Researcher: The target is a phage tail protein from Noviherbaspirillum, possibly just one domain of it.

Target sequence: MAFKLAVANTVIVPVKFTVNNAGKEEQHNFSLDCARLMQNEITAKTKQGDGLISDFMKGVTRNWSDQRLVIDDENNPVPFSAEAFDVMLSLPGLPAVAFNSYLKECGAKEKN

Starting minibinder sequence: QYLRSIIRRLEEVVIELVEEGADEDVIEEEVDKIVAEHKDELDINKAAQALEERMQTASKERRKILFRVARYVSLFFIRN

Computed backbone of the complex, before any changes:
Amino acid sequence: MAFKLAVANTVIVPVKFTVNNAGKEEQHNFSLDCARLMQNEITAKTKQGDGLISDFMKGVTRNWSDQRLVIDDENNPVPFSAEAFDVMLSLPGLPAVAFNSYLKECGAKEKN
Amino acid sequence: QYLRSIIRRLEEVVIELVEEGADEDVIEEEVDKIVAEHKDELDINKAAQALEERMQTASKERRKILFRVARYVSLFFIRN
């Protein structure tokens, strides 16, 4: 007999990230569509591999929406791809911010 | 600079406990104590960014420790 959790296999991960663009602070609010991992799976992944938060995020992220950080030559946001996500993850601090939001969405949020 | 010293203290504590063979729960509890001591200076995003910065210059083995620290710290703030 097997049990399953009454939750979806995916999570929507809101990311709020501010960049300093030529002296102007620009706030970006977007979402990542991620695979939901259980606590033991998250623990295992943080103990293995090359130890990069970006690799973890790349492994669980399947899509994005409302992002304007990765754009084409005409300043249009590009659709999600592994290559485009690598560009987003190259922003210092962004992988860690996304990871924090991912952990929050995978578990119960603290209510205020 | 003060944030870097907190991160180094966390890294050293986790390394020591891992070498002693401590359980995950023991390690998490010790990290919680240190984060609680500095919760006025830390927030979830500042800590994560400082840890990621430290990871950029760390060896592969140290990055695994730092990633574990990042997870413990994030869980502290999510739970509290």

Modeller: All structures and binding changes here are computed predictions, not laboratory measurements.

Researcher: Is the Ile44Thr candidate a better binder than the starting design, our baseline?

Modeller: No, they're predicted to be on par. Ile44, in the binder's third helix, rests against the target's Asn100 and hydrogen-bonds to it through the backbone. Threonine keeps the packing and loses the bond, at no apparent cost. The baseline stays.

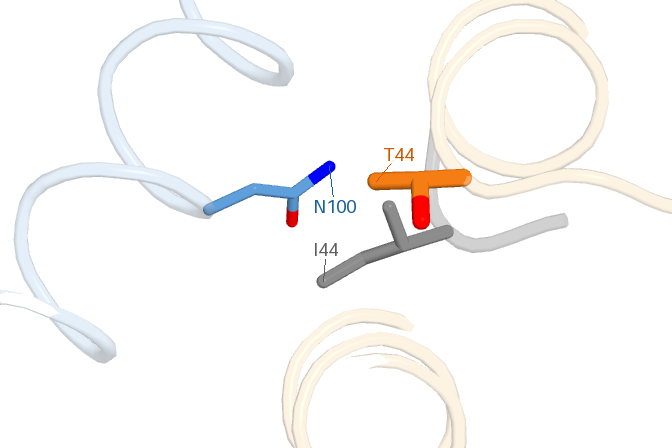
Ile44Thr beside Asn100, with the old side chain in gray, the new one in orange and the target in blue. Here and below, any dashes link polar atoms that lie close in one sampled model; the text goes by what most predictions agree on, which may be fewer bonds.

Researcher: What does Ala70Glu do to the interaction?

Modeller: It's predicted to loosen it. Ala70, in the binder's fourth helix, only grazes the target's Ile53, and with glutamate no reliable bound arrangement emerges. A larger, charged side chain probably fits poorly beside that hydrophobic residue. Alanine stays.

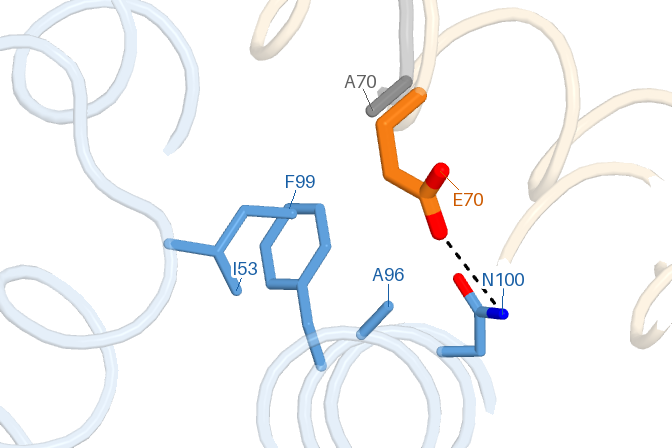
Ala70Glu with the target's Ile53, Ala96, Phe99 and Asn100.

Researcher: I need a binder at least as good as the baseline. Does Arg63Asp clear that bar?

Modeller: No, its predicted binding falls short. Arg63, in the fourth helix, hydrogen-bonds to the backbone of the target's Asp50 and lies against Gly51. Aspartate leaves the binder's placement uncertain, plausibly because it is short, cannot donate that bond and brings negative charge toward an acidic residue. We keep arginine.

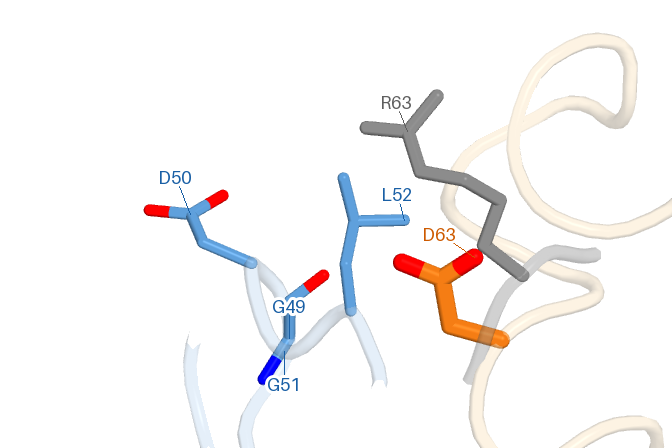
Arg63Asp at the target's Gly49, Asp50, Gly51 and Leu52.

Researcher: Is binding preserved with Lys60Arg?

Modeller: Yes, essentially preserved in the prediction. Lys60, early in the fourth helix, sits against the target's Asp50 and forms a salt bridge with it. Arginine does both and adds a hydrogen bond to the Gly49 backbone, while the binder's Phe67 picks up the target's Leu52. These additions bring no clear advantage, so lysine stays.

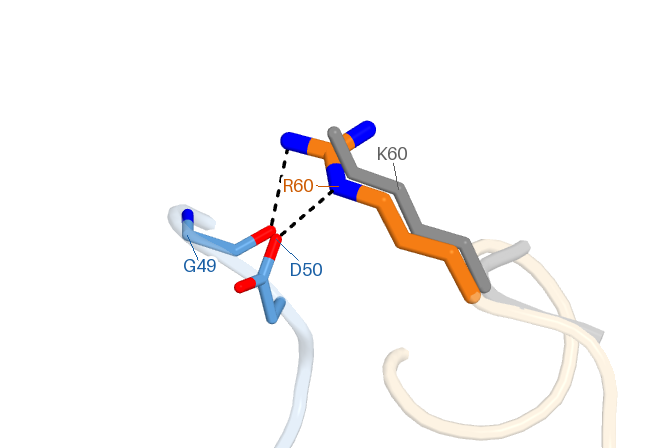
Lys60Arg with the target's Gly49 and Asp50.

Researcher: Is Lys60Trp harmful or helpful?

Modeller: Harmful to predicted binding, apparently, and the complex no longer settles into a dependable arrangement. Lysine and arginine both offer the target's Asp50 a flexible positive side chain, whereas tryptophan is bulky and neutral, which may explain the difference. The baseline is unchanged.

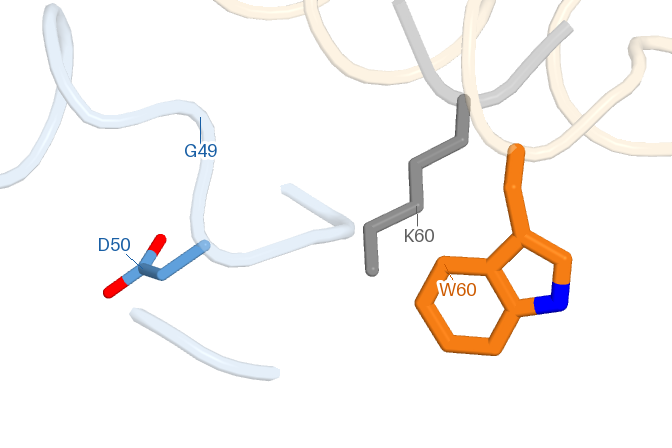
Lys60Trp with the target's Gly49 and Asp50.

Researcher: Does Asn80Gln damage binding?

Modeller: It doesn't; predicted binding is stable. This is the binder's last residue, just beyond the fourth helix, and neither amide makes lasting contact with the target. Asparagine remains.

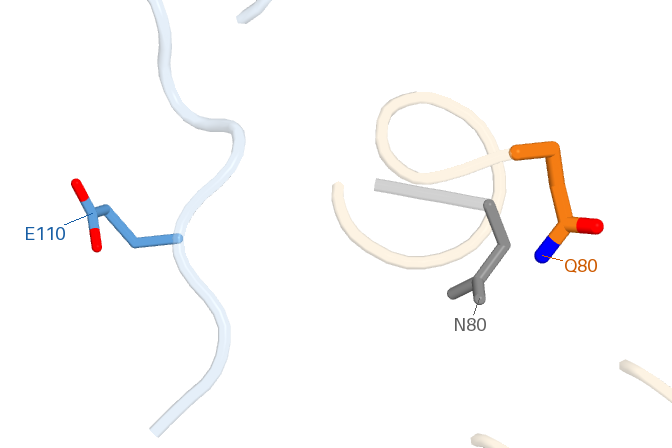
Asn80Gln with the target's Glu110.

Researcher: Is the Arg63His version a better binder than the baseline?

Modeller: No, it's predicted to be poorer, with no trustworthy binding geometry. Histidine is mostly neutral, so the repulsion suggested for aspartate cannot explain both results. Both replacements seem to lack the long, positive side chain that reaches the target's Asp50 backbone. Arg63 stays.

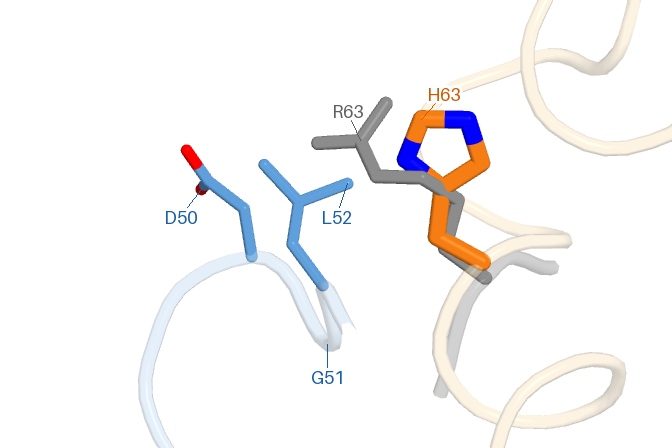
Arg63His with the target's Asp50, Gly51 and Leu52.

Researcher: What does Arg71Phe do to the interaction?

Modeller: It tightens the modelled interaction. Arg71, midway along the fourth helix, hydrogen-bonds to the target's Thr43 and Thr46 and presses against them and Phe99. Phenylalanine gives up the bonds but keeps those neighbours and also reaches Gln39, Ile42 and Leu103. The binder's Glu24 gains packing against the target's Lys47 too. Much of the surface around the ring is hydrophobic, so it probably suits a nonpolar group better than a charge. This candidate becomes the baseline.

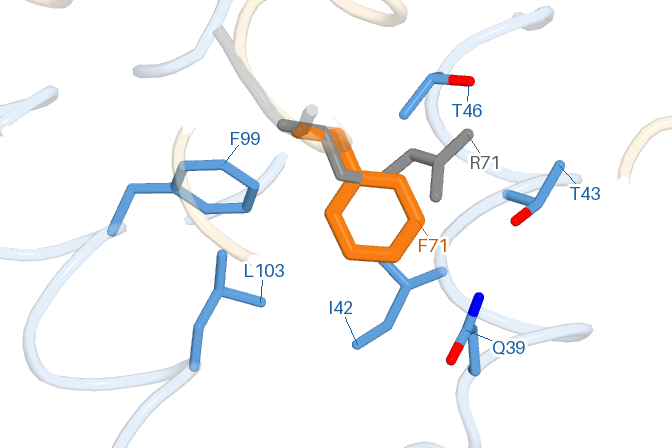
Arg71Phe among the target's Gln39, Ile42, Thr43, Thr46, Phe99 and Leu103.

Researcher: Is Glu52Asp at least as good as that baseline?

Modeller: Yes, it's expected to match it. Glu52, in the third helix, hydrogen-bonds to the target's backbone at Gly93 and Ala96. The shorter aspartate merely brushes those residues, Ile53 and Pro95, which suggests the bonds contribute little overall. We keep glutamate.

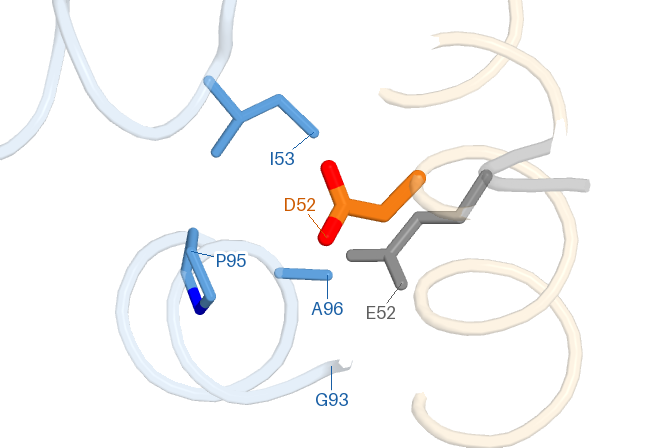
Glu52Asp with the target's Ile53, Gly93, Pro95 and Ala96.

Researcher: Is binding preserved with Phe67Leu?

Modeller: Preserved and improved, according to the prediction. Phe67, in the fourth helix, contacts the target's Thr46, Gly51, Ile53, Phe56 and Phe99. Leucine retains Thr46, Gly51 and Ile53, and the binder's Met55 now meets the target's Leu52. Meanwhile the binder's Phe71 loses Thr43 and Thr46, and its Glu24 loses the packing on Lys47. The contacts don't readily explain the gain, though a smaller side chain may let the surfaces seat more comfortably. Leu67 joins the baseline.

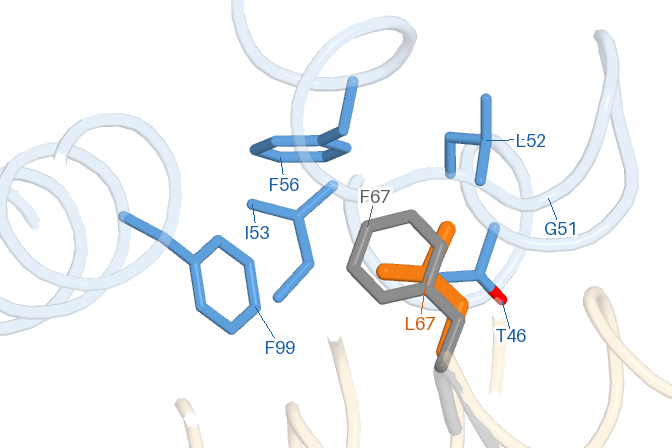
Phe67Leu with the target's Thr46, Gly51, Leu52, Ile53, Phe56 and Phe99.

Researcher: Is Ala50Gly harmful or helpful?

Modeller: Harmful, going by predicted binding. Neither residue has a persistent target contact from this spot in the binder's third helix. Yet the binder's Met55 loses the target's Leu52, and its Leu75 loses Gln39. Glycine tends to destabilize helices, so the effect may come through the binder's own shape. Alanine stays.

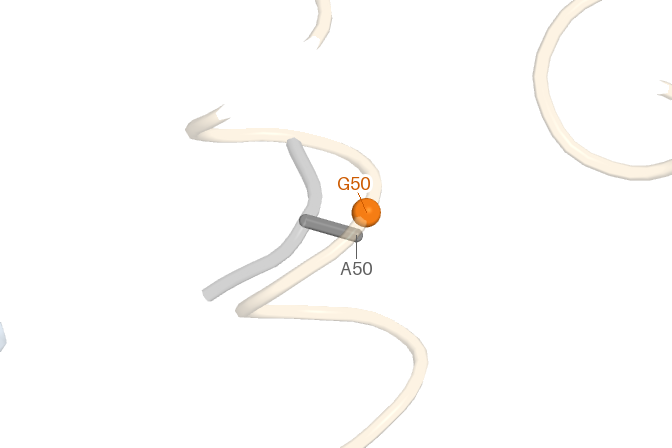
Ala50Gly, with no target residue near enough to be drawn.

Researcher: Does Leu75Gln damage binding?

Modeller: It does; predicted binding suffers severely. Leu75, late in the fourth helix, leans on the target's Gln39, while glutamine only skims Leu103. The binder's Glu28 and Arg79 also lose their hydrogen bonds to Gln39. Leucine may hold that target side chain where its polar partners can reach it. We keep leucine.

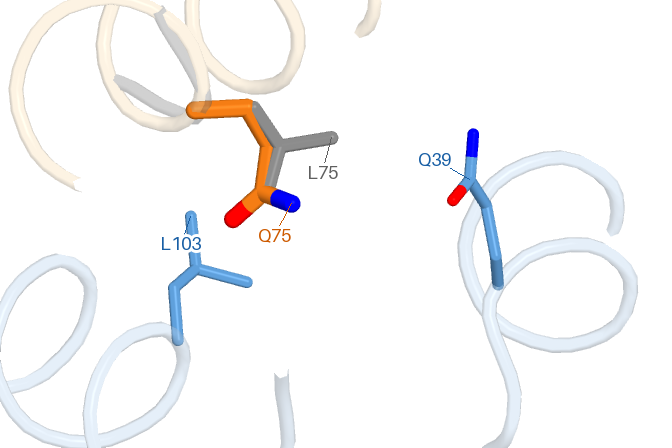
Leu75Gln with the target's Gln39 and Leu103.

Researcher: Is the Lys64Arg candidate a better binder than the baseline?

Modeller: Yes, it's predicted to be the better binder. Lys64, in the fourth helix, lies along the target's Lys47 and hydrogen-bonds to its backbone. Arginine still rests on Lys47, extends to Gln48 and bonds to the Gly49 backbone instead. The charge is the same, so the benefit probably comes from how its longer, flat-ended side chain fits this loop. Arg64 is carried forward.

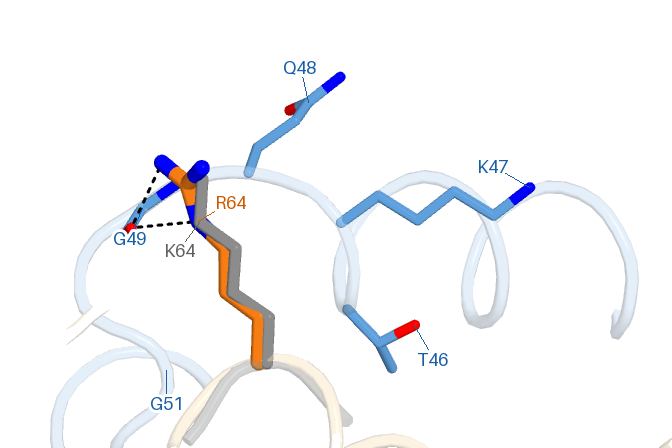
Lys64Arg with the target's Thr46, Lys47, Gln48, Gly49 and Gly51.

Researcher: With Arg64 in place, what does Leu75Gln do to the interaction?

Modeller: It loosens the predicted interaction, plainly though less drastically than before. Glutamine gives up the target's Gln39 for glancing contact with Leu103 and Ala108, and the binder's Glu28 and Arg79 again lose their bonds to Gln39. The repeat supports the idea that leucine organizes this patch, and it stays.

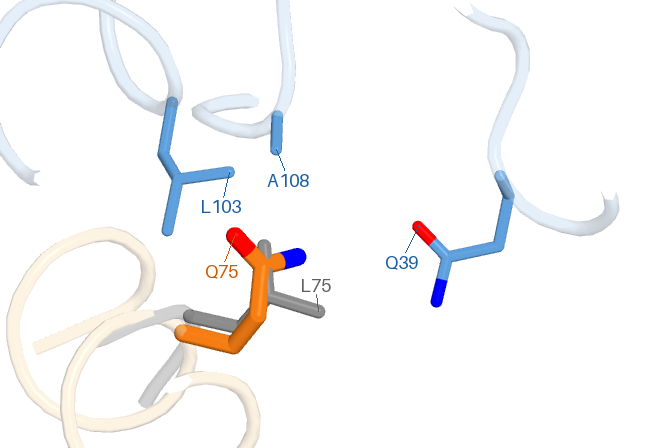
Leu75Gln with the target's Gln39, Leu103 and Ala108.

Researcher: Does Phe71Leu at least equal the baseline?

Modeller: Yes, it matches it in the prediction. Phe71 now touches the target's Gln39, Ile42 and Leu103; leucine trades Gln39 for Thr46 and Phe99. The binder's Glu24 regains its packing on Lys47, while its Glu28 loses the bond to Gln39. Hydrophobic character seems to matter here more than the ring itself. We stay with phenylalanine.

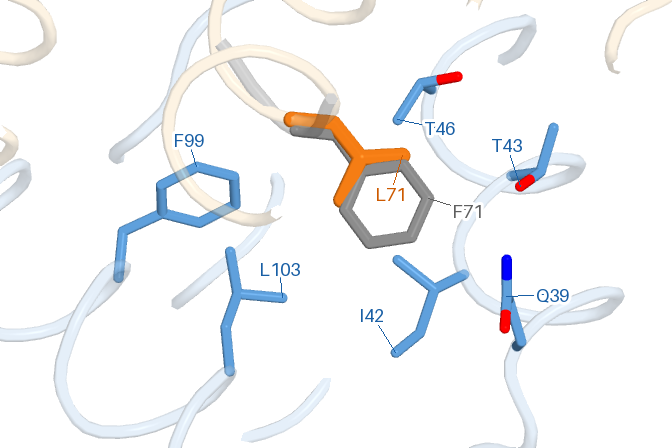
Phe71Leu among the target's Gln39, Ile42, Thr43, Thr46, Phe99 and Leu103.

Researcher: Is binding preserved with His38Asn?

Modeller: Yes, predicted binding is essentially preserved. This position in the binder's second helix lies away from the target, and neither side chain engages it. Histidine remains.

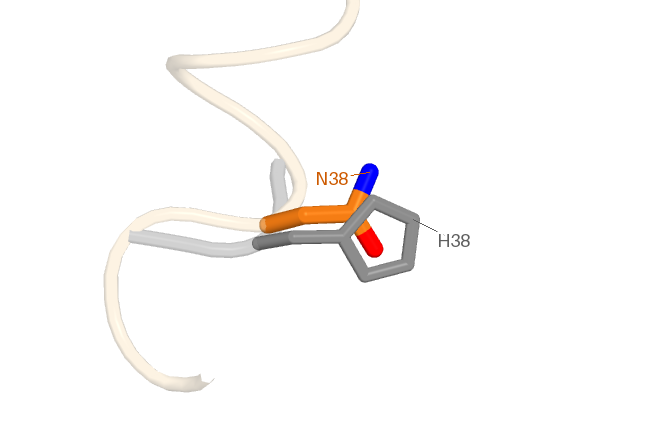
His38Asn, with no target residue close enough to show.

Researcher: Is Ala47Asn harmful or helpful?

Modeller: Apparently harmful to modelled binding. Neither residue at this third-helix position holds a target contact, and the binder's Gln49 actually gains one with the target's Gly93, so contacts don't account for the decline. Asparagine suits helices less well than alanine, which could be the cause. Alanine stays.

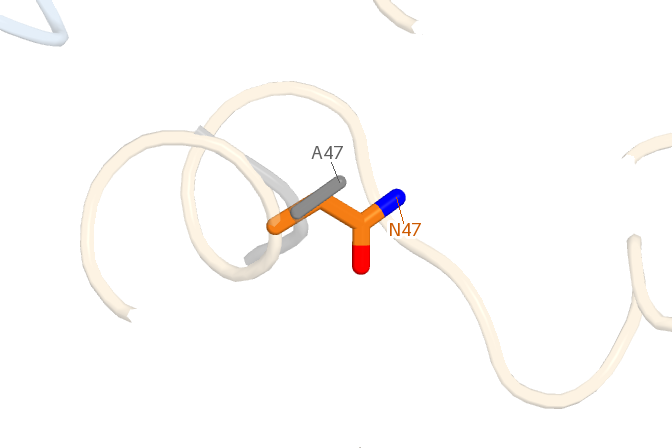
Ala47Asn, with no target residue within drawing range.

Researcher: Which design comes out best overall?

Modeller: The one carrying Arg71Phe, Phe67Leu and Lys64Arg. It is predicted to bind far better than the starting design, and its interface is modelled with confidence.

Final sequence: QYLRSIIRRLEEVVIELVEEGADEDVIEEEVDKIVAEHKDELDINKAAQALEERMQTASKERRRILLRVAFYVSLFFIRN

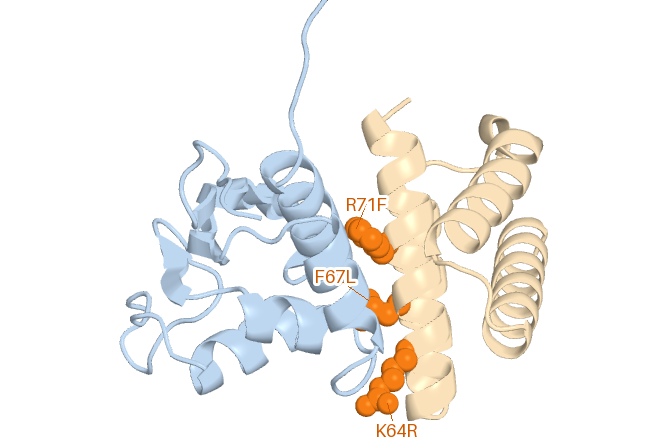
The whole final complex, with the target in pale blue, the binder in pale orange and the side chains that differ from the start as orange spheres.

Researcher: What does this target want from a binder?

Modeller: The predictions favor a fourth helix that begins with positive side chains and continues with nonpolar ones. Facing the target's Lys47 to Leu52 stretch, they favor lysine or arginine at binder position 60, and arginine at 63 and 64 to bond with the backbone.

Further along, they favor leucine over phenylalanine at 67, against the target's Thr46, Gly51 and Ile53, and phenylalanine or leucine at 71, against Ile42 and Leu103. Leucine at 75 is preferred beside the target's Gln39, which the binder's Glu28 and Arg79 hydrogen-bond. The binder's Ile44, Asn45 and Ser74 also bond to the target's Asn100, and its Glu24 pairs with Lys47, although of these only position 44 is tested, and it tolerates threonine.

The predictions argue against tryptophan at binder position 60, aspartate or histidine at 63, glutamate at 70, arginine at 71 and glutamine at 75. They also favor keeping alanine at 47 and 50, where residues that suit a helix poorly weaken predicted binding without touching the target.